The binder, an antibody Fv, covers a patch of a pyridoxamine 5'-phosphate oxidase family protein from Latilactobacillus curvatus, where an acidic loop lies among strands and helices. All structures and binding effects here are computed rather than measured, and may be mistaken.

Target: MRKFQKFVNQTNEMMLSTSDENGQPSSRQMRFIVLDDAPNIWYFGTAPDTPKIEELDRGLAAIHTMPTSEGMTIASSRLRVYRAQYKLDELADYYNAQVPGFMDSLSAEDREREIIYAIELKSARLDSWTQHEEVTFIND

Starting design: VH: EVHLVESGGALVKPGGSLKLSCAASGFNFGFRSASWVRQTPDKRLEWVATIYQGGSLIYYPDSVKGQFTISRDNAKNTLYLQMSSLKSEDTAMYYCSIKDISGARYWGQGTSVTVSS VL: DVLMTQTPLSLPVSLGDQASISCKSSQSLLNFKGINLLEWYLQKPGQSPKLLVYKASNRFSGVPDRFSGSGSGTDFTLKISRVEAEDLGTYYCFQTSYYSYAFGGGTKLEIK

Structure prediction before any mutation:
């Protein structure tokens, strides 16, 4: 838990992997933010009207962060993806702190249209060349 | 304008079951983390369950783990608490609450559960 | 589990007095972002608890300036600079820095 909390503060960038209805995978790089009270719930925004939306709405994904400066990655495929009922502008302070420039890169119209997703991690792996740890966030 | 209304409290015999509901309403109705809290007759407040907005992150104290089940129906804006094997020590006023993004927390007025023979 | 110890259990005052209520946790409440997720509540008979302070020191909207929260880590204090009749009731601290949430035992603020 404490290592996860440390490294979640060191990253805002992940490869997000989803699949279509036939199981064909696709991946893209996404920036994400973390709110104040749950280090294992990550949020990201995406534009509407793309094939990614249908894939995300199926609720399954995998994530793999870019390595931190200490060479650690966070990965998970035990997670749930769903639409969060936030407007992008409600998250502006978090984006400005954690992903500088993101809010300014969008027009007012694009900010209004952005769809916010949440990723709830049920477990995660922390990996480097020398360290391997699994963290579980749910009580079965 | 978050408004929370608990319901389903009743007089129940020991060993019985009861399901509480909490209806949420307001313009910025968020599927934020939601919790059940109870206040026992001695006025102590006890946290009994939390569920995050996706419904998969759920937490209980040891005192009610395996006895209570929290759930939510986001389409109906409703939070539930399923209580089983009720004991006299479960007698309390049950409140639901939600947390907004700023960290502020909102509460309903409560529903009363009495477990007595 | 985090144990929350709240003192005193009863605090008799005269109107206009300064009041101070202590809450101590068995573990540091600094979370992964360095934030103390500690809340203070006032409950009057027949009412639900009302939020006064969140994140240890942020006054909730509409709460008078005479209420102030302070502290960090394991030791927290709620101060009322000039007690008014509407301030009487039972005060609770509540931590959510860990997923196993916990309340303090309560402090009854009452007239001498």
């Amino acid at each position: 838990m404490r290592k996860f909390q440390k490294f979640v503060n060191q990253t805002n960038e992940m490869m997000l992997s989803t699949s279509d209805e036939n199981g064909q995978p696709s991946s893209r790089q996404m920036r994400f933010i973390v709110l104040d009270d749950a280090p294992n719930i990550w949020y990201f925004g995406t534009a509407p009207d793309t094939p990614k939306i249908e894939e995300l709405d199926r609720g399954l994904a995998a994530i793999h962060t870019m390595p931190t400066s200490e060479g650690m990655t966070i990965a998970s495929s035990r997670l749930r993806v769903y639409r969060a009922q936030y407007k992008l502008d409600e998250l502006a302070d978090y984006y400005n702190a954690q992903v500088p420039g993101f809010m300014d890169s969008l027009s007012a119209e694009d900010r209004e249209r952005e769809i916010i997703y949440a990723i709830e991690l049920k477990s995660a792996r922390l990996d480097s060349w020398t360290q391997h740890e699994e963290v579980t966030f749910i009580n079965d | 304008e978050v408004h929370l209304v608990e319901s389903g409290g009743a007089l129940v015999k020991p060993g019985g079951s009861l399901k509480l509901s909490c209806a949420a309403s307001g313009f910025n109705f968020g599927f934020r983390s939601a919790s059940w809290v109870r206040q026992t007759p001695d006025k102590r407040l006890e946290w009994v369950a939390t569920i995050y907005q996706g419904g998969s992150l759920i937490y209980y104290p040891d005192s009610v783990k395996g006895q209570f089940t929290i759930s939510r129906d986001n389409a109906k804006n409703t939070l539930y608490l399923q209580m089983s094997s009720l004991k006299s020590e479960d007698t309390a006023m049950y409140y639901c609450s939600i947390k907004d993004i700023s960290g502020a927390r909102y509460w309903g007025q409560g529903t009363s559960v009495t477990v007595s023979s | 589990d985090v144990l929350m110890t709240q003192t005193p259990l009863s605090l008799p005052v005269s109107l206009g007095d300064q009041a101070s209520i202590s809450c101590k946790s068995s573990q540091s409440l600094l979370n992964f972002k360095g934030i103390n997720l500690l809340e203070w509540y006032l409950q009057k008979p027949g009412q639900s608890p009302k939020l006064l302070v969140y994140k240890a020191s942020n006054r909730f909207s509409g709460v008078p300036d005479r209420f102030s929260g302070s502290g960090s880590g394991t030791d927290f204090t709620l101060k009322i600079s000039r007690v008014e009749a509407e301030d009487l009731g039972t005060y609770y601290c509540f931590q959510t820095s860990y997923y196993s949430y916990a309340f303090g035992g309560g402090t009854k603020l009452e007239i001498k």

Binder residues are marked HC (heavy chain) or LC (light chain), and unmarked residues are the target's. Numbering runs sequentially along each chain. Each trial is compared with the incumbent, the best design so far.

What does HC Ser56Asn/Lys99Ala/Ile101Phe do? HC Ser56 hydrogen-bonds to Glu120, HC Lys99 forms a salt bridge with Asp37, and HC Ile101 nestles against Leu35, Tyr86, Leu91 and Tyr94. The variant ranks lower and is dropped. The asparagine shifts to Arg80, the alanine makes no lasting contact, and the phenylalanine reaches only Tyr86 and Glu90. Lost charge pairing and a poorer hydrophobic fit may both contribute.

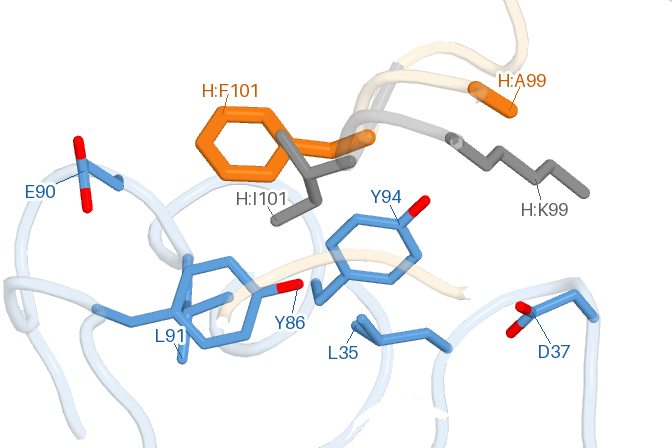
HC Ile101Phe and Lys99Ala near Leu35, Asp37, Tyr86 and Tyr94, with old side chains gray, new ones orange and target residues blue. The close-ups each come from a single predicted structure, whose polar contacts are dashed; the text goes by what most predictions agree on, which may be fewer bonds.

How does HC Ser56Thr with LC Leu37Met fare? The serine bonds to Glu120, and the leucine rests against Asp37. This is a better predicted binder and becomes the incumbent. Threonine keeps the hydrogen bond and adds contact with Lys122, while methionine only grazes Asp36 and Asp37. Threonine's extra methyl may help, though neither substitution is tested alone.

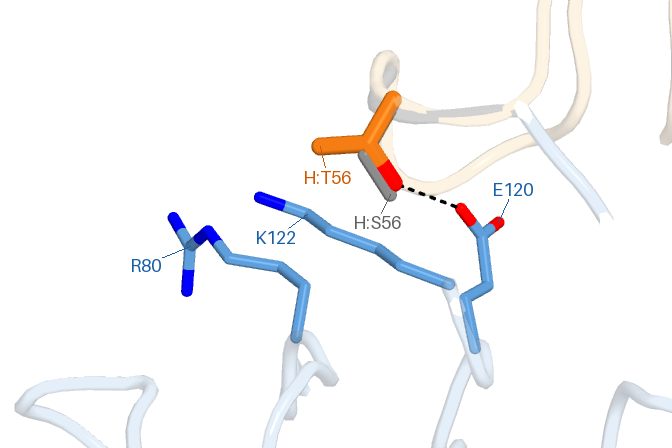
HC Ser56Thr beside Arg80, Glu120 and Lys122.

What about HC Ser33Asn with LC Phe32Tyr? The serine just brushes Asp37, while the phenylalanine lies against Gln5, Val8 and the Val34–Pro39 loop. The pair ranks about level, so the incumbent stays. Asparagine remains marginal. Tyrosine hydrogen-bonds to the backbone from Leu35 to Ala38, but Val8 contact and the LC Lys33 bond to Leu35 disappear, so gains and losses may cancel.

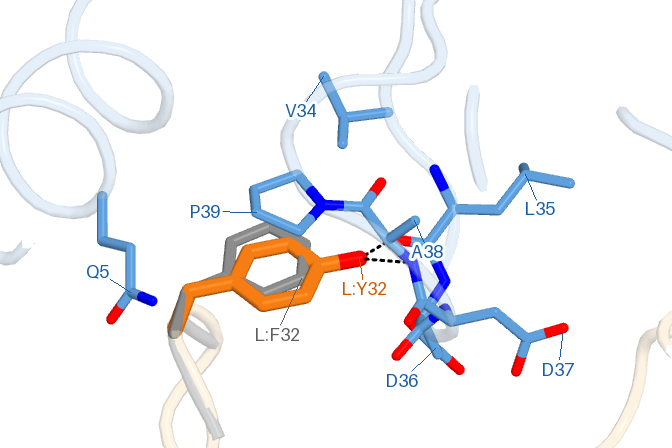
LC Phe32Tyr with Gln5 and the Val34–Pro39 loop.

What follows from HC Arg32Tyr with LC Asn31Lys? The arginine touches Tyr86, and the asparagine hydrogen-bonds to the backbone of Asp36. The variant is a far poorer predicted binder and is set aside. It cannot be placed reliably on the target, so its contacts are unknown. Lysine may be too long for asparagine's backbone bond, but either substitution could be responsible.

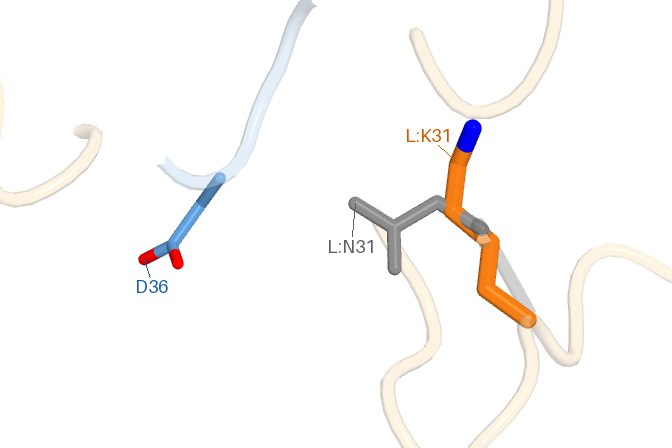
LC Asn31Lys near Asp36, with the variant overlaid on the incumbent's pose.

What happens with HC Ser33Val/Tyr52Ala and LC Ile35Val? HC Ser33 skims Asp37, HC Tyr52 covers Ala38 and Ile41, and LC Ile35 meets Asp36. Together they are predicted to diminish binding sharply and are discarded. All the new side chains make only glancing contact, and LC Lys33 loses its backbone bonds to Val34 and Leu35. Removing the ring probably leaves a gap over a hydrophobic spot.

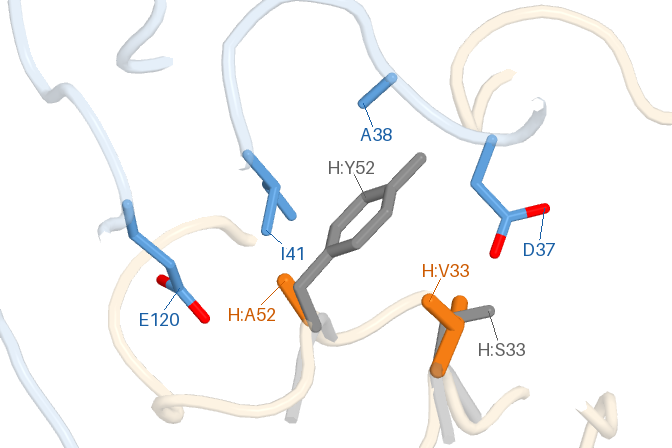
HC Tyr52Ala and Ser33Val near Asp37, Ala38, Ile41 and Glu120.

Where does HC Phe31Tyr/Leu57Tyr lead? The phenylalanine lies on Ala84 and Gln85, and the leucine on Ile41, Glu120 and Ile138. It underperforms in silico, leaving the incumbent in place. HC Tyr31 adds a bond from its backbone to Tyr86. HC Tyr57 bonds to the Leu121 backbone but leaves Ile138, and HC Tyr59 loses its bond to Phe137. Leucine's shape may suit this nonpolar site better.

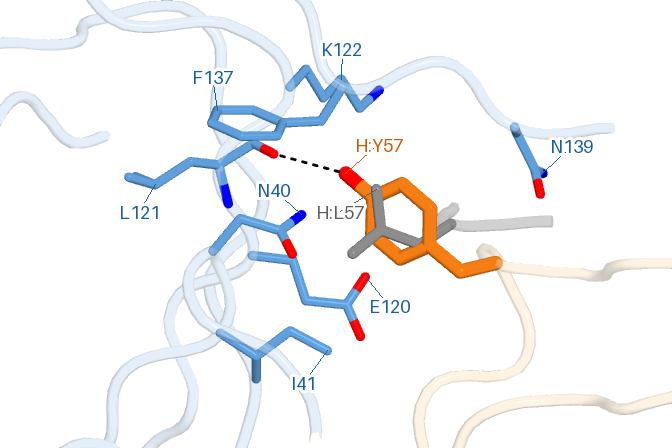
HC Leu57Tyr among Ile41, Glu120, Leu121 and Phe137.

What is the effect of HC Asn28Ile/Tyr59Trp? The asparagine hydrogen-bonds to Gln85, and the tyrosine to the Phe137 backbone. Predicted binding is essentially unchanged, and the variant is not kept. Isoleucine finds no stable partner, and tryptophan leans on Asn139. A new salt bridge between HC Arg32 and Asp37 may offset the lost bonds.

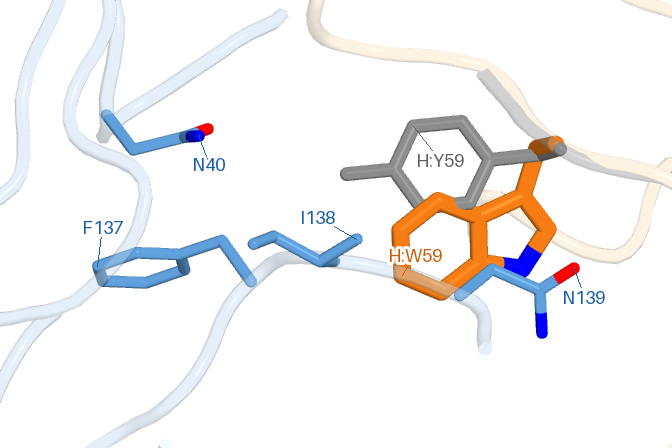
HC Tyr59Trp beside Phe137, Ile138 and Asn139.

How does HC Phe31Asn/Thr56Gln compare? The phenylalanine touches Ala84 and Gln85, while the threonine bonds to Glu120 and meets Lys122. The variant outperforms in silico and takes over as incumbent. HC Asn31 hydrogen-bonds to the Gln85 backbone and, through its own backbone, to Tyr86. HC Gln56 gives up Glu120 to reach Arg80 and bond with Lys122. Both amides plausibly suit these polar surroundings.

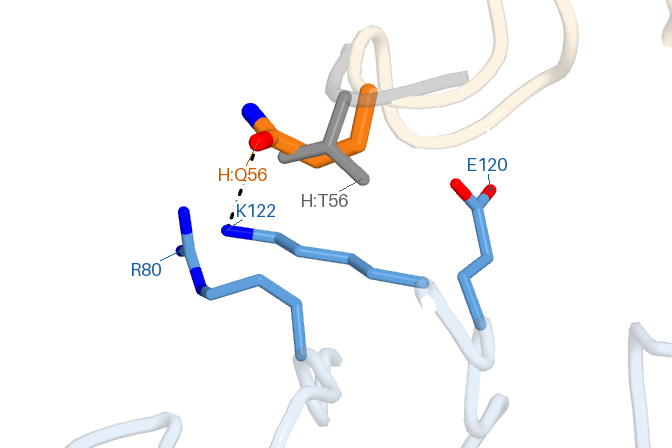
HC Thr56Gln with Arg80, Glu120 and Lys122.

And HC Asn31Arg/Leu57Ile? The asparagine bonds to Gln85 and Tyr86, and the leucine contacts Ile41, Glu120 and Ile138. This design ranks much lower and is dropped. Arginine keeps those bonds and adds a salt bridge to Glu90, while isoleucine loses Ile138. Branching close to the backbone may fit badly, but the contacts do not explain so large a fall.

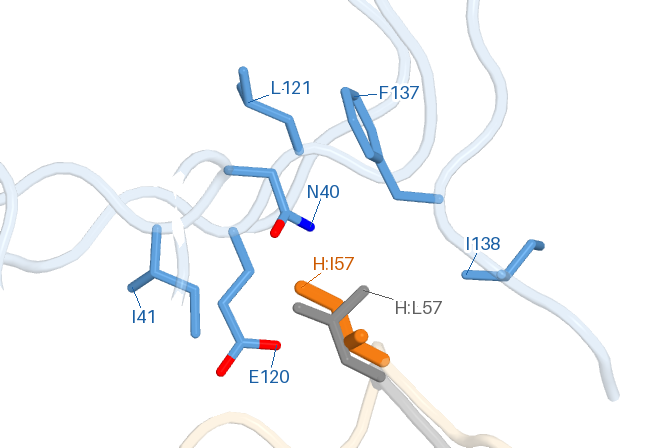
HC Leu57Ile near Ile41, Glu120 and Ile138.

What comes of HC Tyr52Phe/Gln53Glu with LC Ser100Pro? The tyrosine covers Ala38 and Ile41, the glutamine bonds to Tyr43, and the serine has no regular target contact. The combination is predicted to boost binding and is carried forward. HC Phe52 also reaches Asp37, HC Glu53 bonds to both Tyr43 and Tyr82, and HC Lys99 regains its salt bridge with Asp37. Proline makes no steady contact either. A carboxylate accepts hydrogen bonds well from tyrosine hydroxyls, which may account for part of the gain.

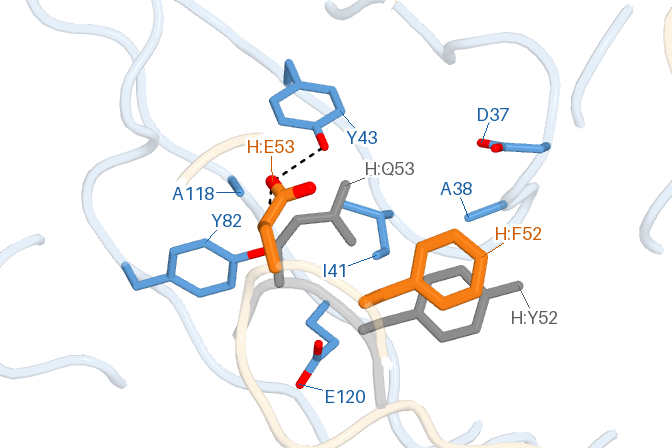
HC Gln53Glu and Tyr52Phe with Asp37, Ala38, Ile41, Tyr43 and Tyr82.

What does HC Phe52Leu/Gln56Ser change? The ring spans Asp37, Ala38 and Ile41, and the glutamine now rests on Arg80. The result is a much poorer predicted binder, so the incumbent stands. Leucine retains only Ile41, and HC Glu53 loses its Tyr82 bond, although serine bonds to Arg80 and Glu120. As in the alanine trial, the missing ring is a likely cause.

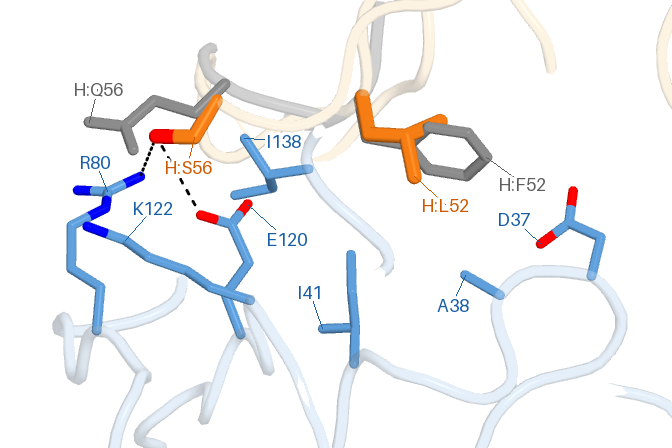
HC Gln56Ser and Phe52Leu near Ala38, Ile41, Arg80 and Glu120.

How does HC Asn31Asp with LC Tyr98Phe perform? The asparagine engages Gln85 and Tyr86, while the tyrosine has no persistent target contact. It ranks lower and is not adopted. Aspartate bonds to the backbone of both residues and phenylalanine stays uninvolved, but HC Asn28 loses its bond to Gln85 and HC Glu53 its bond to Tyr82. Negative charge near Glu90 may also be unwelcome.

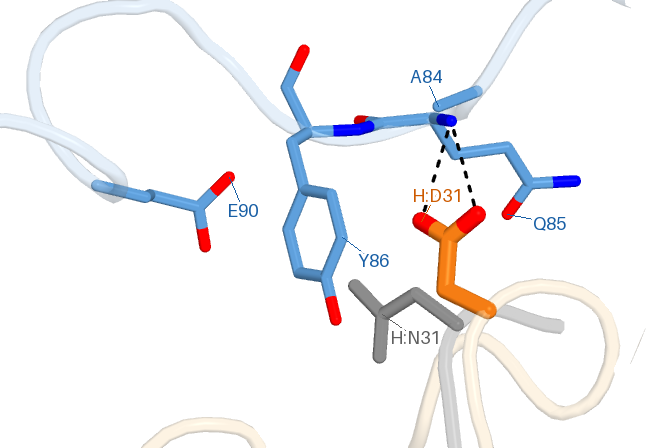
HC Asn31Asp beside Gln85, Tyr86 and Glu90.

What about HC Gly30Thr with LC Asn31Arg/Lys33Met? The glycine grazes Gln85, the asparagine bonds to the Asp36 backbone, and the lysine bonds to Asn9 and the Val34 backbone. The variant underperforms badly in silico and is discarded. No dependable binding arrangement emerges. Methionine cannot make lysine's side-chain bonds, and this second failure with a long basic residue at LC 31 suggests, without proving, that asparagine matters there.

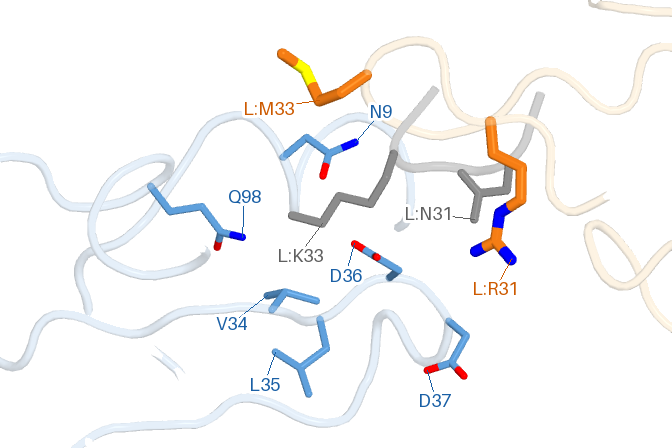
LC Lys33Met and Asn31Arg near Asn9, Val34 and Asp36, with the variant overlaid on the incumbent's pose.

What happens when HC Asn31Phe/Glu53Gln restores two starting residues? The asparagine bonds to Gln85 and Tyr86, and the glutamate to Tyr43 and Tyr82. The reversal is predicted to diminish binding greatly and is rejected. Phenylalanine hardly reaches Gln85, and glutamine touches Tyr82 and Gln85 without hydrogen bonding. Those polar links therefore seem important, though their separate shares are unknown.

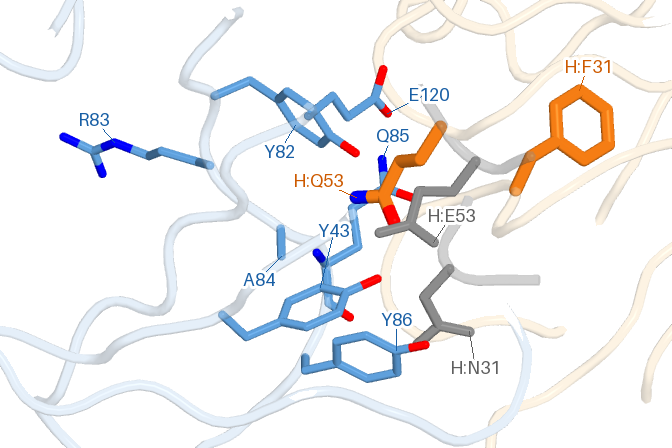
HC Glu53Gln and Asn31Phe with Tyr43, Tyr82, Gln85 and Tyr86.

Where does HC Asn28Leu/Gly55Ala with LC Lys33Phe land? The asparagine bonds to the Gln85 backbone, the glycine skims Arg80, and the lysine bonds to Asn9 and Val34. It ranks far lower, and the incumbent stays. Leucine and phenylalanine touch the same partners without hydrogen bonds, alanine remains peripheral, and LC Asn31 loses its Asp36 bond. Since an earlier variant tolerates losing HC Asn28, disruption of the LC loop seems the likelier cause.

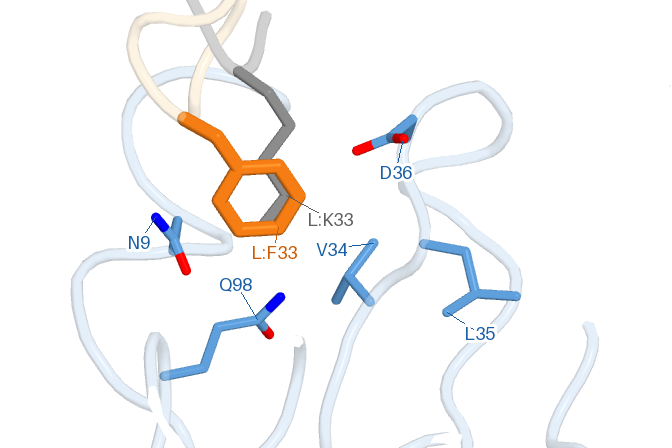
LC Lys33Phe beside Asn9, Val34 and Asp36.

The best design overall carries HC Phe31Asn/Tyr52Phe/Gln53Glu/Ser56Gln and LC Leu37Met/Ser100Pro. It is a far better predicted binder than the start, with a confidently modelled interface.

Final design: VH: EVHLVESGGALVKPGGSLKLSCAASGFNFGNRSASWVRQTPDKRLEWVATIFEGGQLIYYPDSVKGQFTISRDNAKNTLYLQMSSLKSEDTAMYYCSIKDISGARYWGQGTSVTVSS VL: DVLMTQTPLSLPVSLGDQASISCKSSQSLLNFKGINMLEWYLQKPGQSPKLLVYKASNRFSGVPDRFSGSGSGTDFTLKISRVEAEDLGTYYCFQTSYYPYAFGGGTKLEIK

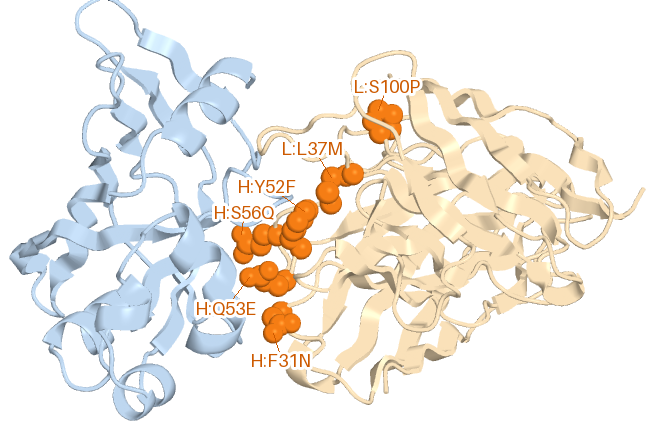
The whole final complex, with the target pale blue, the binder pale orange and side chains that differ from the start as orange spheres.

What does this target want from a binder? Along the acidic loop, the predictions favor LC Asn31 and Lys33 as backbone hydrogen-bond partners, an aromatic ring at LC 32, and lysines at LC 55 and HC 99 to pair with Asp36 and Asp37. For the hydrophobic spots they favor a ring at HC 52 over Ala38 and Ile41, leucine at HC 57 against Ile41 and Ile138, and isoleucine at HC 101 among Leu35, Tyr86 and Tyr94. The polar sites appear to suit asparagine at HC 31 for Gln85 and Tyr86, glutamate at HC 53 for Tyr43 and Tyr82, and glutamine at HC 56 beside Arg80.

Because substitutions always come in groups, each preference is an inference. The predictions argue against removing the HC 52 ring, putting charge or a ring at HC 31, lengthening LC 31 or making LC 33 nonpolar. An added hydrogen bond or salt bridge does not by itself promise a better predicted binder, especially when neighboring contacts are lost.